# A nanobody against a YtkA-like domain

The target is a YtkA-like domain-containing protein from Rhodospirillales. Its site spans several strands and the neighbouring loops.

Target sequence: MRLKLMAVMSMVVGLGAASSTALADPRDYRFEAVDSQVAVSSTATVAVRLIHLPDGKPVAGAILFQPRMEMPMGNMAPMPTKVAPNTPDGKGIYPFTADIGMAGPWTLTVSAKVQGEATTISGSVPFVAAAAAHSSADHKH

Starting nanobody: QVQLQESGGGLVQAGGSLRLSCAASGSISSNSHTTWYRQAPGKQREWVATMMSDGRKIYASSVEGRFTLSRDNAKNTVYLQMNSLKPEDTAVYYCNLFDDSKHYWGQGTQVTVSS

Computed backbone of the complex, before any changes:
């Protein structure tokens, strides 16, 4: 008679209950802006943080891909612009360079592959581009 | 699901004032942005102003100093006070809410400024 049969039965019951609908949920993650206000610039820096909501911690080492930066227009297709990833900081910040040609609202949509998750995580993050204040007093110099 | 309703549009003489309202029904998170756009006949929709979730207010240069955003959180409503109106301000004004990774749009309210 094997003493391990009772321990295996207990461990199998715990593992065998995995048929629940509580399997990996992409809603456990959220992208958020590092700073929602960004510059009007052909080389604007736009950065997001990826947060694992159950523990509130930033997710490092994710692979972010297929970024889209678009101005929402409502009754017509959004106006896209160029956006490219930069090197992550290794601590959960994921920077991008974007061509932000005009002031107003911009939306970054991006996907992430997270270690240990089978499902691609996707999300959208709002930014507002403001023109840099220029010196209107330069005429008086 | 959130629904938006703009109101407060109308006909006004140049130099007059109007107050637009963007009322949201449903649950809104503390991380929402509310944006006003406008579209004149035959023109592309243009950005007017944005109320950020932290209370920062950003205006298009064509309206800065004349238009003012405010918010009543108890009513889930953002206001656009439009002063010193010009004929060039004539447009349908649209409200956009970005909340929880989604954009919501109102149906628009007409503003007509006569000279």
């Amino acid at each position: 008679m094997r003493l391990k049969l009772m321990a295996v039965m207990s461990m199998v019951v715990g593992l065998g209950a995995a048929s629940s609908t509580a399997l990996a949920d992409p809603r456990d993650y959220r992208f958020e802006a590092v700073d929602s206000q960004v510059a009007v610039s052909s080389t604007a820096t736009v950065a997001v943080r990826l947060i694992h909501l159950p523990d509130g911690k930033p997710v490092a080492g994710a692979i972010l891909f297929q970024p889209r930066m678009e101005m929402p227009m409502g009754n017509m297709a959004p106006m896209p612009t160029k956006v490219a990833p930069n090197t992550p900081d290794g601590k959960g910040i994921y920077p991008f360079t974007a061509d932000i040609g005009m002031a107003g609202p911009w939306t970054l949509t991006v996907s992430a592959k997270v270690q240990g998750e089978a499902t691609t995580i996707s999300g959208s993050v709002p930014f507002v581009a403001a023109a840099a204040a220029h010196s209107s007093a330069d005429h008086k110099h | 699901q959130v629904q938006l309703q703009e109101s407060g549009g109308g006909l006004v003489q140049a130099g007059g004032s109007l107050r637009l309202s963007c009322a949201a029904s449903g649950s809104i998170s503390s991380n929402s942005h509310t944006t006003w756009y406008r579209q004149a006949p035959g023109k592309q929709r243009e950005w007017v102003a944005t109320m950020m979730s932290d209370g920062r207010k950003i205006y298009a240069s064509s309206v800065e100093g004349r238009f003012t955003l405010s918010r009543d959180n108890a009513k889930n409503t953002v206001y656009l006070q439009m002063n010193s109106l010009k004929p060039e301000d004539t447009a349908v004004y649209y409200c956009n809410l970005f909340d929880d990774s989604k954009h919501y749009w109102g149906q628009g309210t007409q503003v007509t400024v006569s000279s």

Numbering is sequential along each chain, with no antibody scheme applied. All structures and effects here are computed predictions and may not reflect real binding.

Initially, the nanobody's CDR1 and CDR3 meet the target strand around Pro126, CDR2 lies by target Gln37 and Val128, and the framework covers target Pro72 to Asn75 and Pro105. Every swap is made in the nanobody, on the best design so far, called the current lead.

## The Pro126 strand and the Gln37 edge

Step 1. Per the model, p.His33Ile + p.Phe98Tyr probably lowers affinity sharply. His33 (CDR1) and Phe98 (CDR3) both rest on target Pro126 in the current lead. The variant has no reliable pose, so neither swap can be singled out.

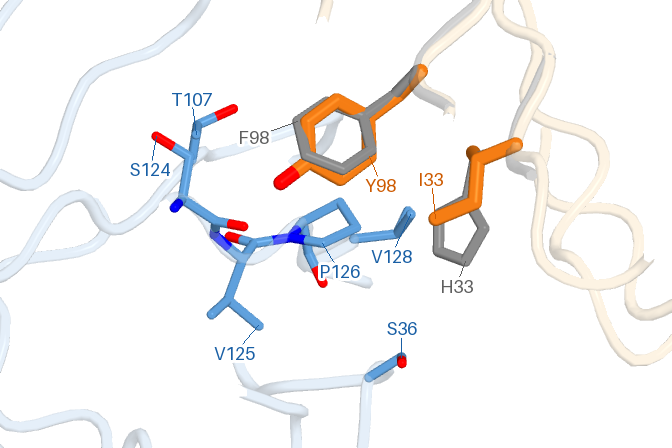
p.His33Ile + p.Phe98Tyr overlaid on the earlier pose near target Ser124 to Pro126, with old side chains gray, new ones orange and target residues blue. Dashes in these pictures mark polar contacts in a single prediction; only those that persist from model to model count as bonds in the text.

Step 2. The predicted outcome of p.Arg56Lys is a loss of binding. In CDR2, lysine keeps the salt bridge to target Asp35 but drops the hydrogen bond to Gln37, perhaps lacking arginine's spread of donors. Nanobody Gln39 and His103 also lose hydrogen bonds.

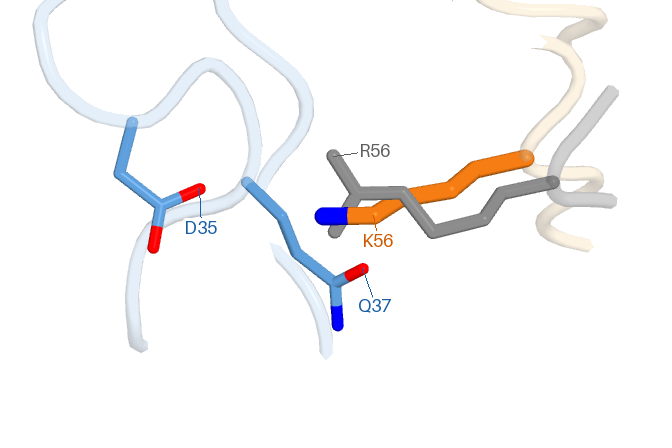
p.Arg56Lys with target Asp35 and Gln37.

Step 3. Computed for p.Ile58Leu: weaker binding. This CDR2 position keeps target Gln37 and Val128 but gives up Ala130, and the framework releases target Asn75. Branching farther from the backbone may fit less well here.

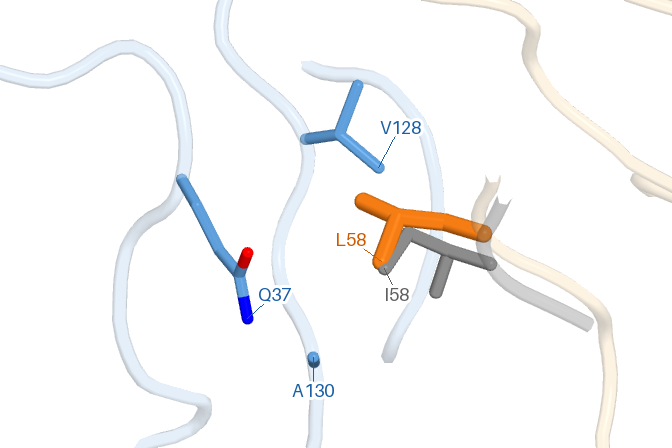
p.Ile58Leu with target Gln37, Val128 and Ala130.

Step 4. Per the model, p.His33Trp + p.Ser101Glu probably boosts affinity. Where histidine meets only target Pro126, the broader indole also covers Ser36, Phe127 and Val128. In CDR3, Glu101 preserves the hydrogen bond to the target's Ser124 backbone and adds packing against Gly123 and Ser124. Either swap could outweigh the framework's lost hold on target Asn75, and both enter the current lead.

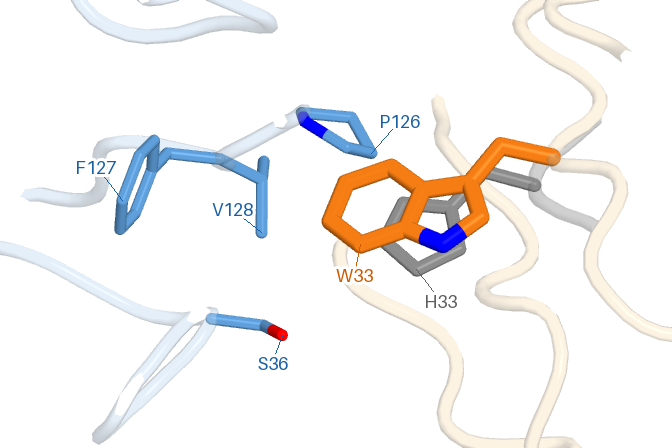
p.His33Trp with target Ser36 and Pro126 to Val128.

Step 5. The predicted outcome of p.Arg56Lys on this background is no real change in binding. Arg56 now only grazes target Asp35 to Gln37, so lysine, which brushes Gln37, presumably has little to lose. The swap is not kept.

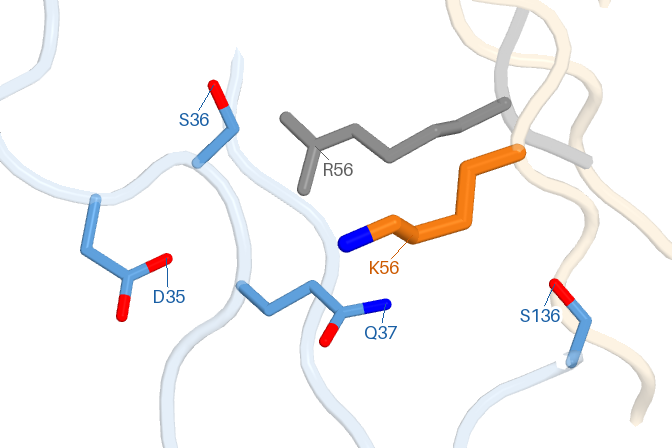
p.Arg56Lys with target Asp35, Ser36 and Gln37.

Step 6. Computed for p.Thr35Asn + p.Arg56Lys + p.Lys102Arg: tighter binding. Asn35 (CDR1) sits on target Pro105 as threonine does, while Lys56 and Arg102 (CDR3) make no lasting contact. The gains appear in the framework, where Gln39 and Arg45 recover target Asn75 and Gln44 meets target Met73. The responsible swap is unclear, and all three join the current lead.

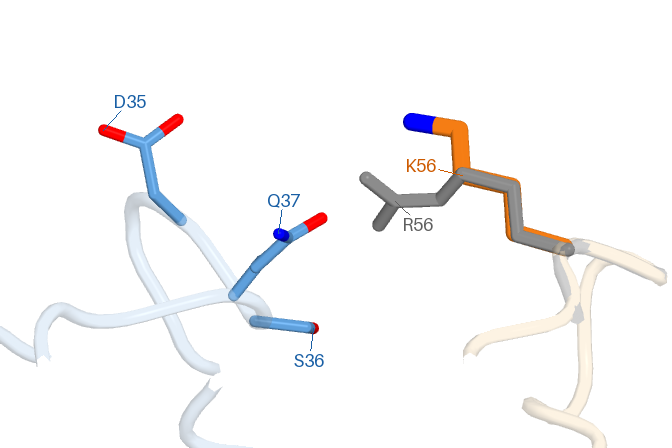
p.Arg56Lys with target Asp35, Ser36 and Gln37.

## CDR contacts along the strands

Step 7. Per the model, p.Trp33Ile + p.Glu101Arg probably lowers affinity greatly. Isoleucine retains only target Pro126 from the indole's footprint. Arg101 merely brushes target Tyr29 and Ser124, without glutamate's packing on Gly123. Lost coverage and reversed charge may both contribute.

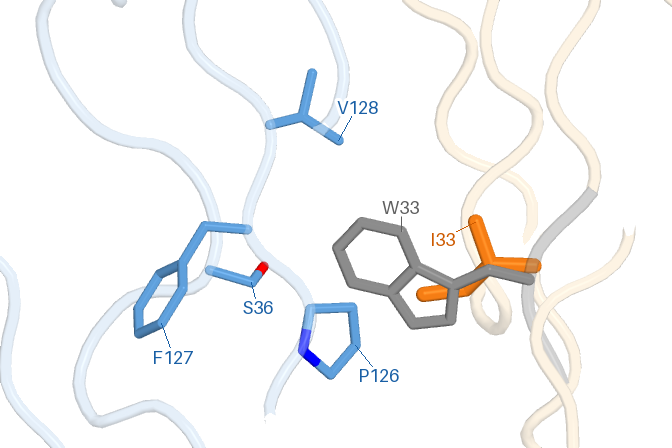
p.Trp33Ile with target Ser36 and Pro126 to Val128.

Step 8. The predicted outcome of p.Ile58Val + p.Phe98Asp is a loss of binding. Val58 adds target Gln37 to its Val128 contact, but Asp98 hardly reaches the surface that phenylalanine covers at Thr107, Ser124 and Pro126. A small, charged group seems a poor substitute for that ring, even with a new salt bridge from nanobody Asp100 to target Arg30.

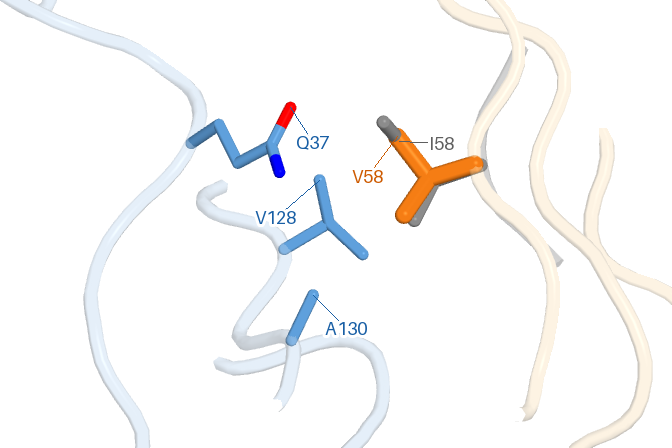
p.Ile58Val with target Gln37, Val128 and Ala130.

Step 9. Computed for p.Asn31His: essentially unaltered binding. Either side chain at this CDR1 position only skims target Arg30, and the current lead stays.

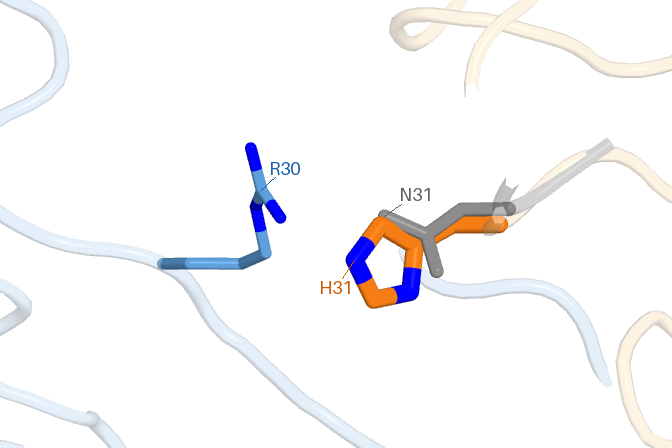
p.Asn31His with target Arg30.

Step 10. Per the model, p.Asn31Leu + p.Phe98Gly probably lowers affinity steeply. Neither new residue holds the target. The pose shifts, carrying nanobody Trp33 off target Ser36, Phe127 and Val128 toward Pro72 and Pro105. Removing the Phe98 ring is the likelier cause, since Asn31 offers so little contact.

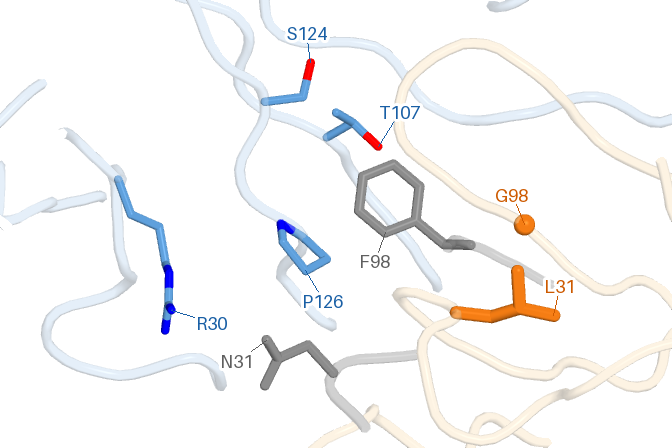
p.Asn31Leu + p.Phe98Gly with target Arg30, Thr107, Ser124 and Pro126.

## Around Pro105, Thr107 and Pro126

Step 11. The predicted outcome of p.Asn35Met + p.Glu101Gln + p.His103Met is a large loss of binding. Met35 still meets target Pro105, but Gln101 loosens against Gly123 and Ser124. In CDR3, Met103 keeps target Pro72 yet cannot replace histidine's hydrogen bond to Thr107. The pose moves, and the causes cannot be separated.

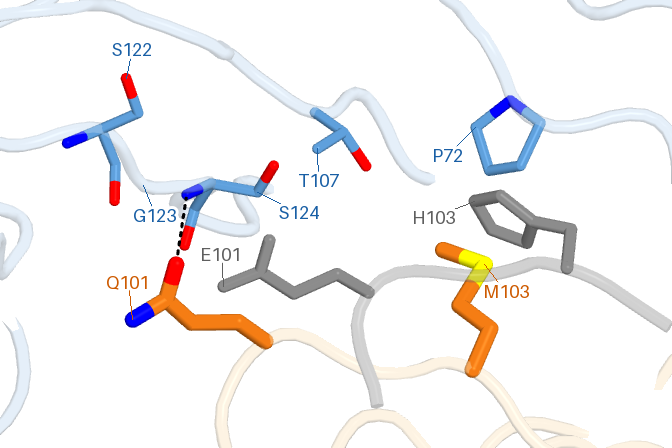
p.Glu101Gln + p.His103Met with target Pro72, Thr107 and Ser122 to Ser124.

Step 12. Computed for p.Trp33Phe + p.Glu101Thr + p.His103Gln: much weaker binding. Phe33 covers only target Pro126, Thr101 scarcely reaches Ser124, and Gln103, though polar, misses the Thr107 hydrogen bond. The nanobody shifts and its framework lets go of target Asn75.

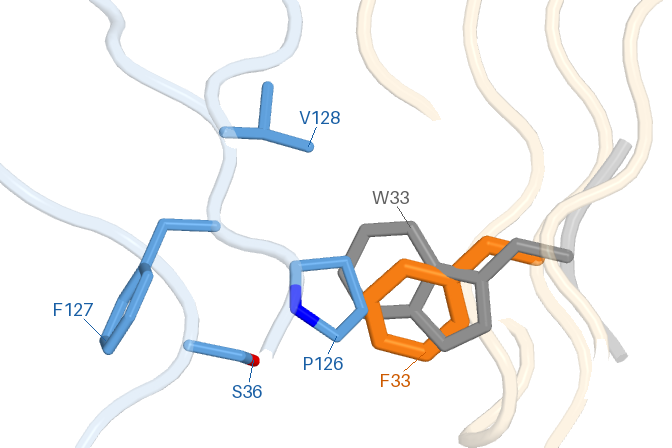
p.Trp33Phe with target Ser36 and Pro126 to Val128.

Step 13. Per the model, p.Asn35Pro probably lowers affinity drastically. Contact with target Pro105 survives, but nanobody Gln39, Gln44 and Arg45 lose theirs around target Met73 and Asn75. Proline lacks a backbone NH and may distort the strand leading into that framework face.

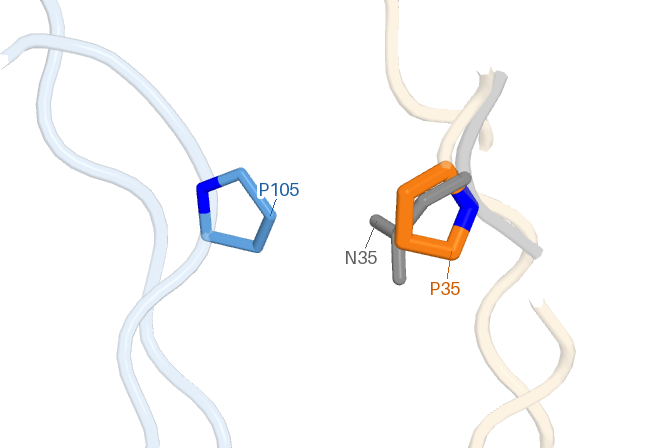
p.Asn35Pro with target Pro105.

Step 14. The predicted outcome of p.Asn31Leu + p.Trp33Tyr + p.Glu101Asp is a loss of binding. Leu31 leaves target Arg30, while Asp101 preserves packing on Gly123 and Ser124. Tyr33 keeps target Pro126 and Phe127 and hydrogen-bonds to the latter's backbone, but misses Ser36 and Val128. This suggests that breadth matters more here than an added polar bond.

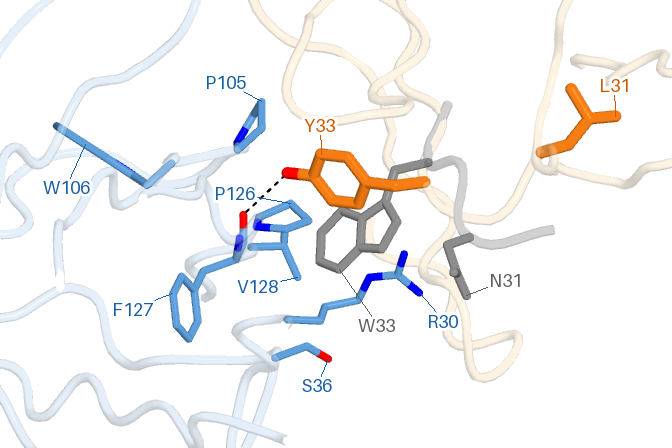
p.Asn31Leu + p.Trp33Tyr with target Arg30, Ser36 and Pro126 to Val128.

## CDR2 and Val128

Step 15. Computed for p.Ile58Val: tighter binding. Isoleucine in the current lead touches only target Val128, whereas valine also settles against Gln37. Being shorter while still branched next to the backbone may let it sit closer. Val58 is carried forward, and its success alone points to Asp98 as the liability in step 8.

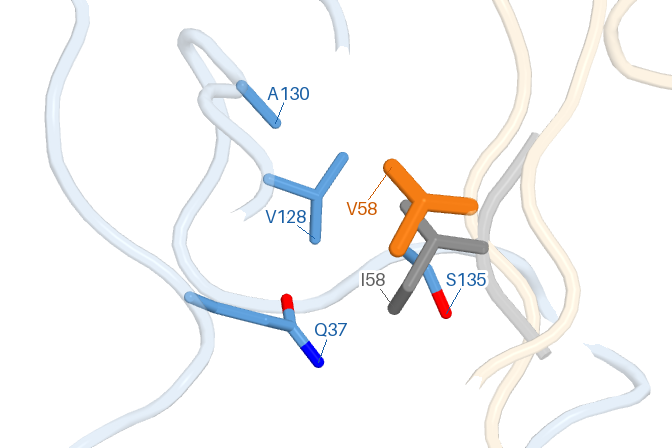
p.Ile58Val with target Gln37, Val128 and Ala130.

Step 16. Per the model, p.Lys57Leu probably does not alter affinity appreciably. Only a glancing contact with target His139 disappears, and the swap is not kept.

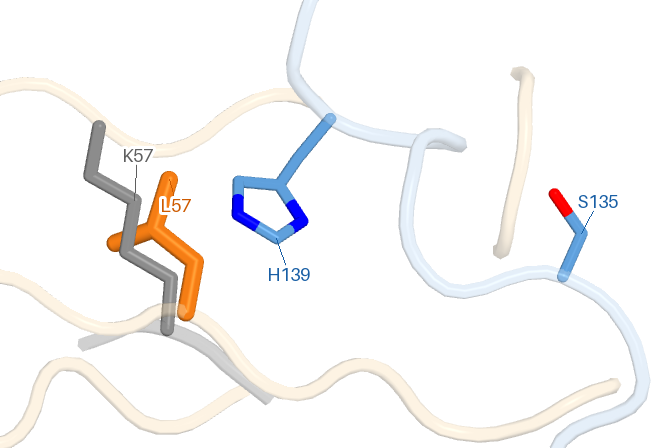
p.Lys57Leu with target Ser135 and His139.

Step 17. The predicted outcome of p.Tyr59Asn is no real change in binding. Neither residue engages the target steadily, so the current lead stands.

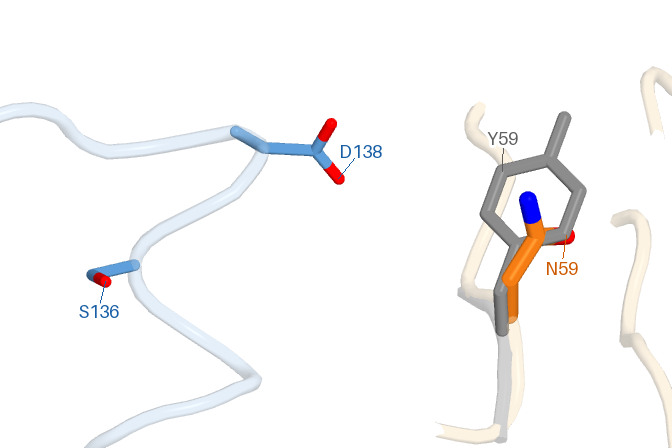
p.Tyr59Asn with target Ser136 and Asp138.

Step 18. Computed for p.Thr50Tyr + p.Gly55Tyr: far weaker binding. In the current lead, Thr50 lies against target Val128 and Gly55 makes no stable contact. Tyrosine could crowd the former or strain the loop at the latter, but without a dependable pose this remains conjecture.

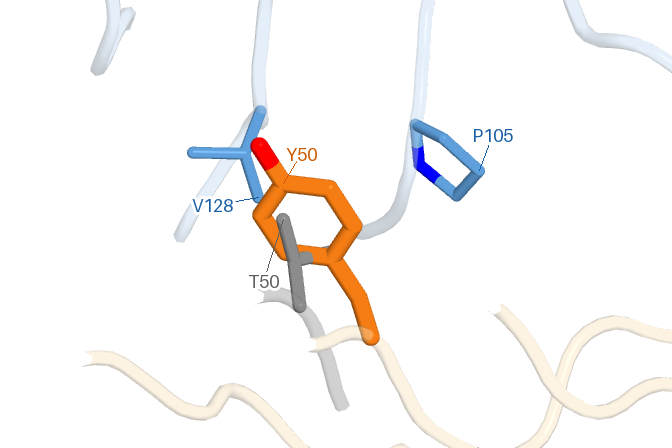
p.Thr50Tyr with target Pro105 and Val128.

## What the target wants

The best design comes from step 15 and carries p.His33Trp + p.Thr35Asn + p.Arg56Lys + p.Ile58Val + p.Ser101Glu + p.Lys102Arg. It is predicted to bind far better than the start, with a confidently modelled interface.

Final nanobody: QVQLQESGGGLVQAGGSLRLSCAASGSISSNSWTNWYRQAPGKQREWVATMMSDGKKVYASSVEGRFTLSRDNAKNTVYLQMNSLKPEDTAVYYCNLFDDERHYWGQGTQVTVSS

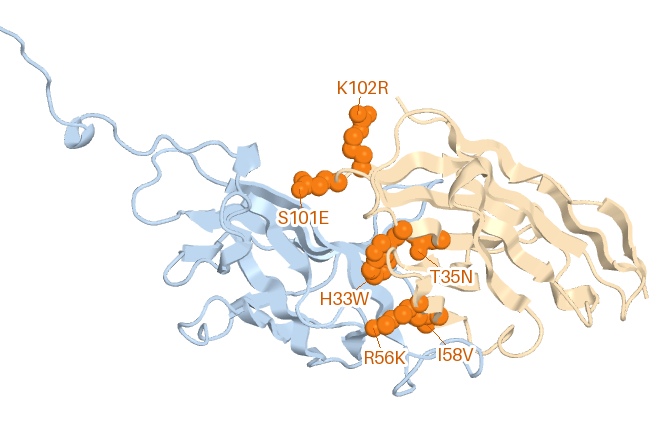
The final complex, with the target pale blue, the nanobody pale orange and side chains differing from the start as orange spheres.

The predictions favor broad aromatic coverage of the target's Pro126 strand by nanobody Trp33 and Phe98. Beside them, they favor Glu101 against target Gly123 and Ser124, and His103 packing on target Pro72 while hydrogen-bonding to Thr107. These preferences all rest on combined swaps, so individual contributions are uncertain.

At target Gln37 and Val128, the predictions favor a compact, branched Val58, the only gain from a lone swap, alongside nanobody Thr50 and Met52. Target Pro105 accommodates a small polar residue at nanobody position 35. The framework, never varied, completes the interface: Tyr37, Gln39, Arg45 and Trp105 hold the target's Pro72 to Asn75 stretch, and Trp47 covers target Ala103 to Pro105.

Nanobody positions 31, 57 and 59 appear tolerant, as does 56 once its polar contacts fade. The predictions argue against proline at 35, leucine at 58, tyrosines together at 50 and 55, and combinations that shrink the rings at 33 or 98 or remove the Thr107 hydrogen bond.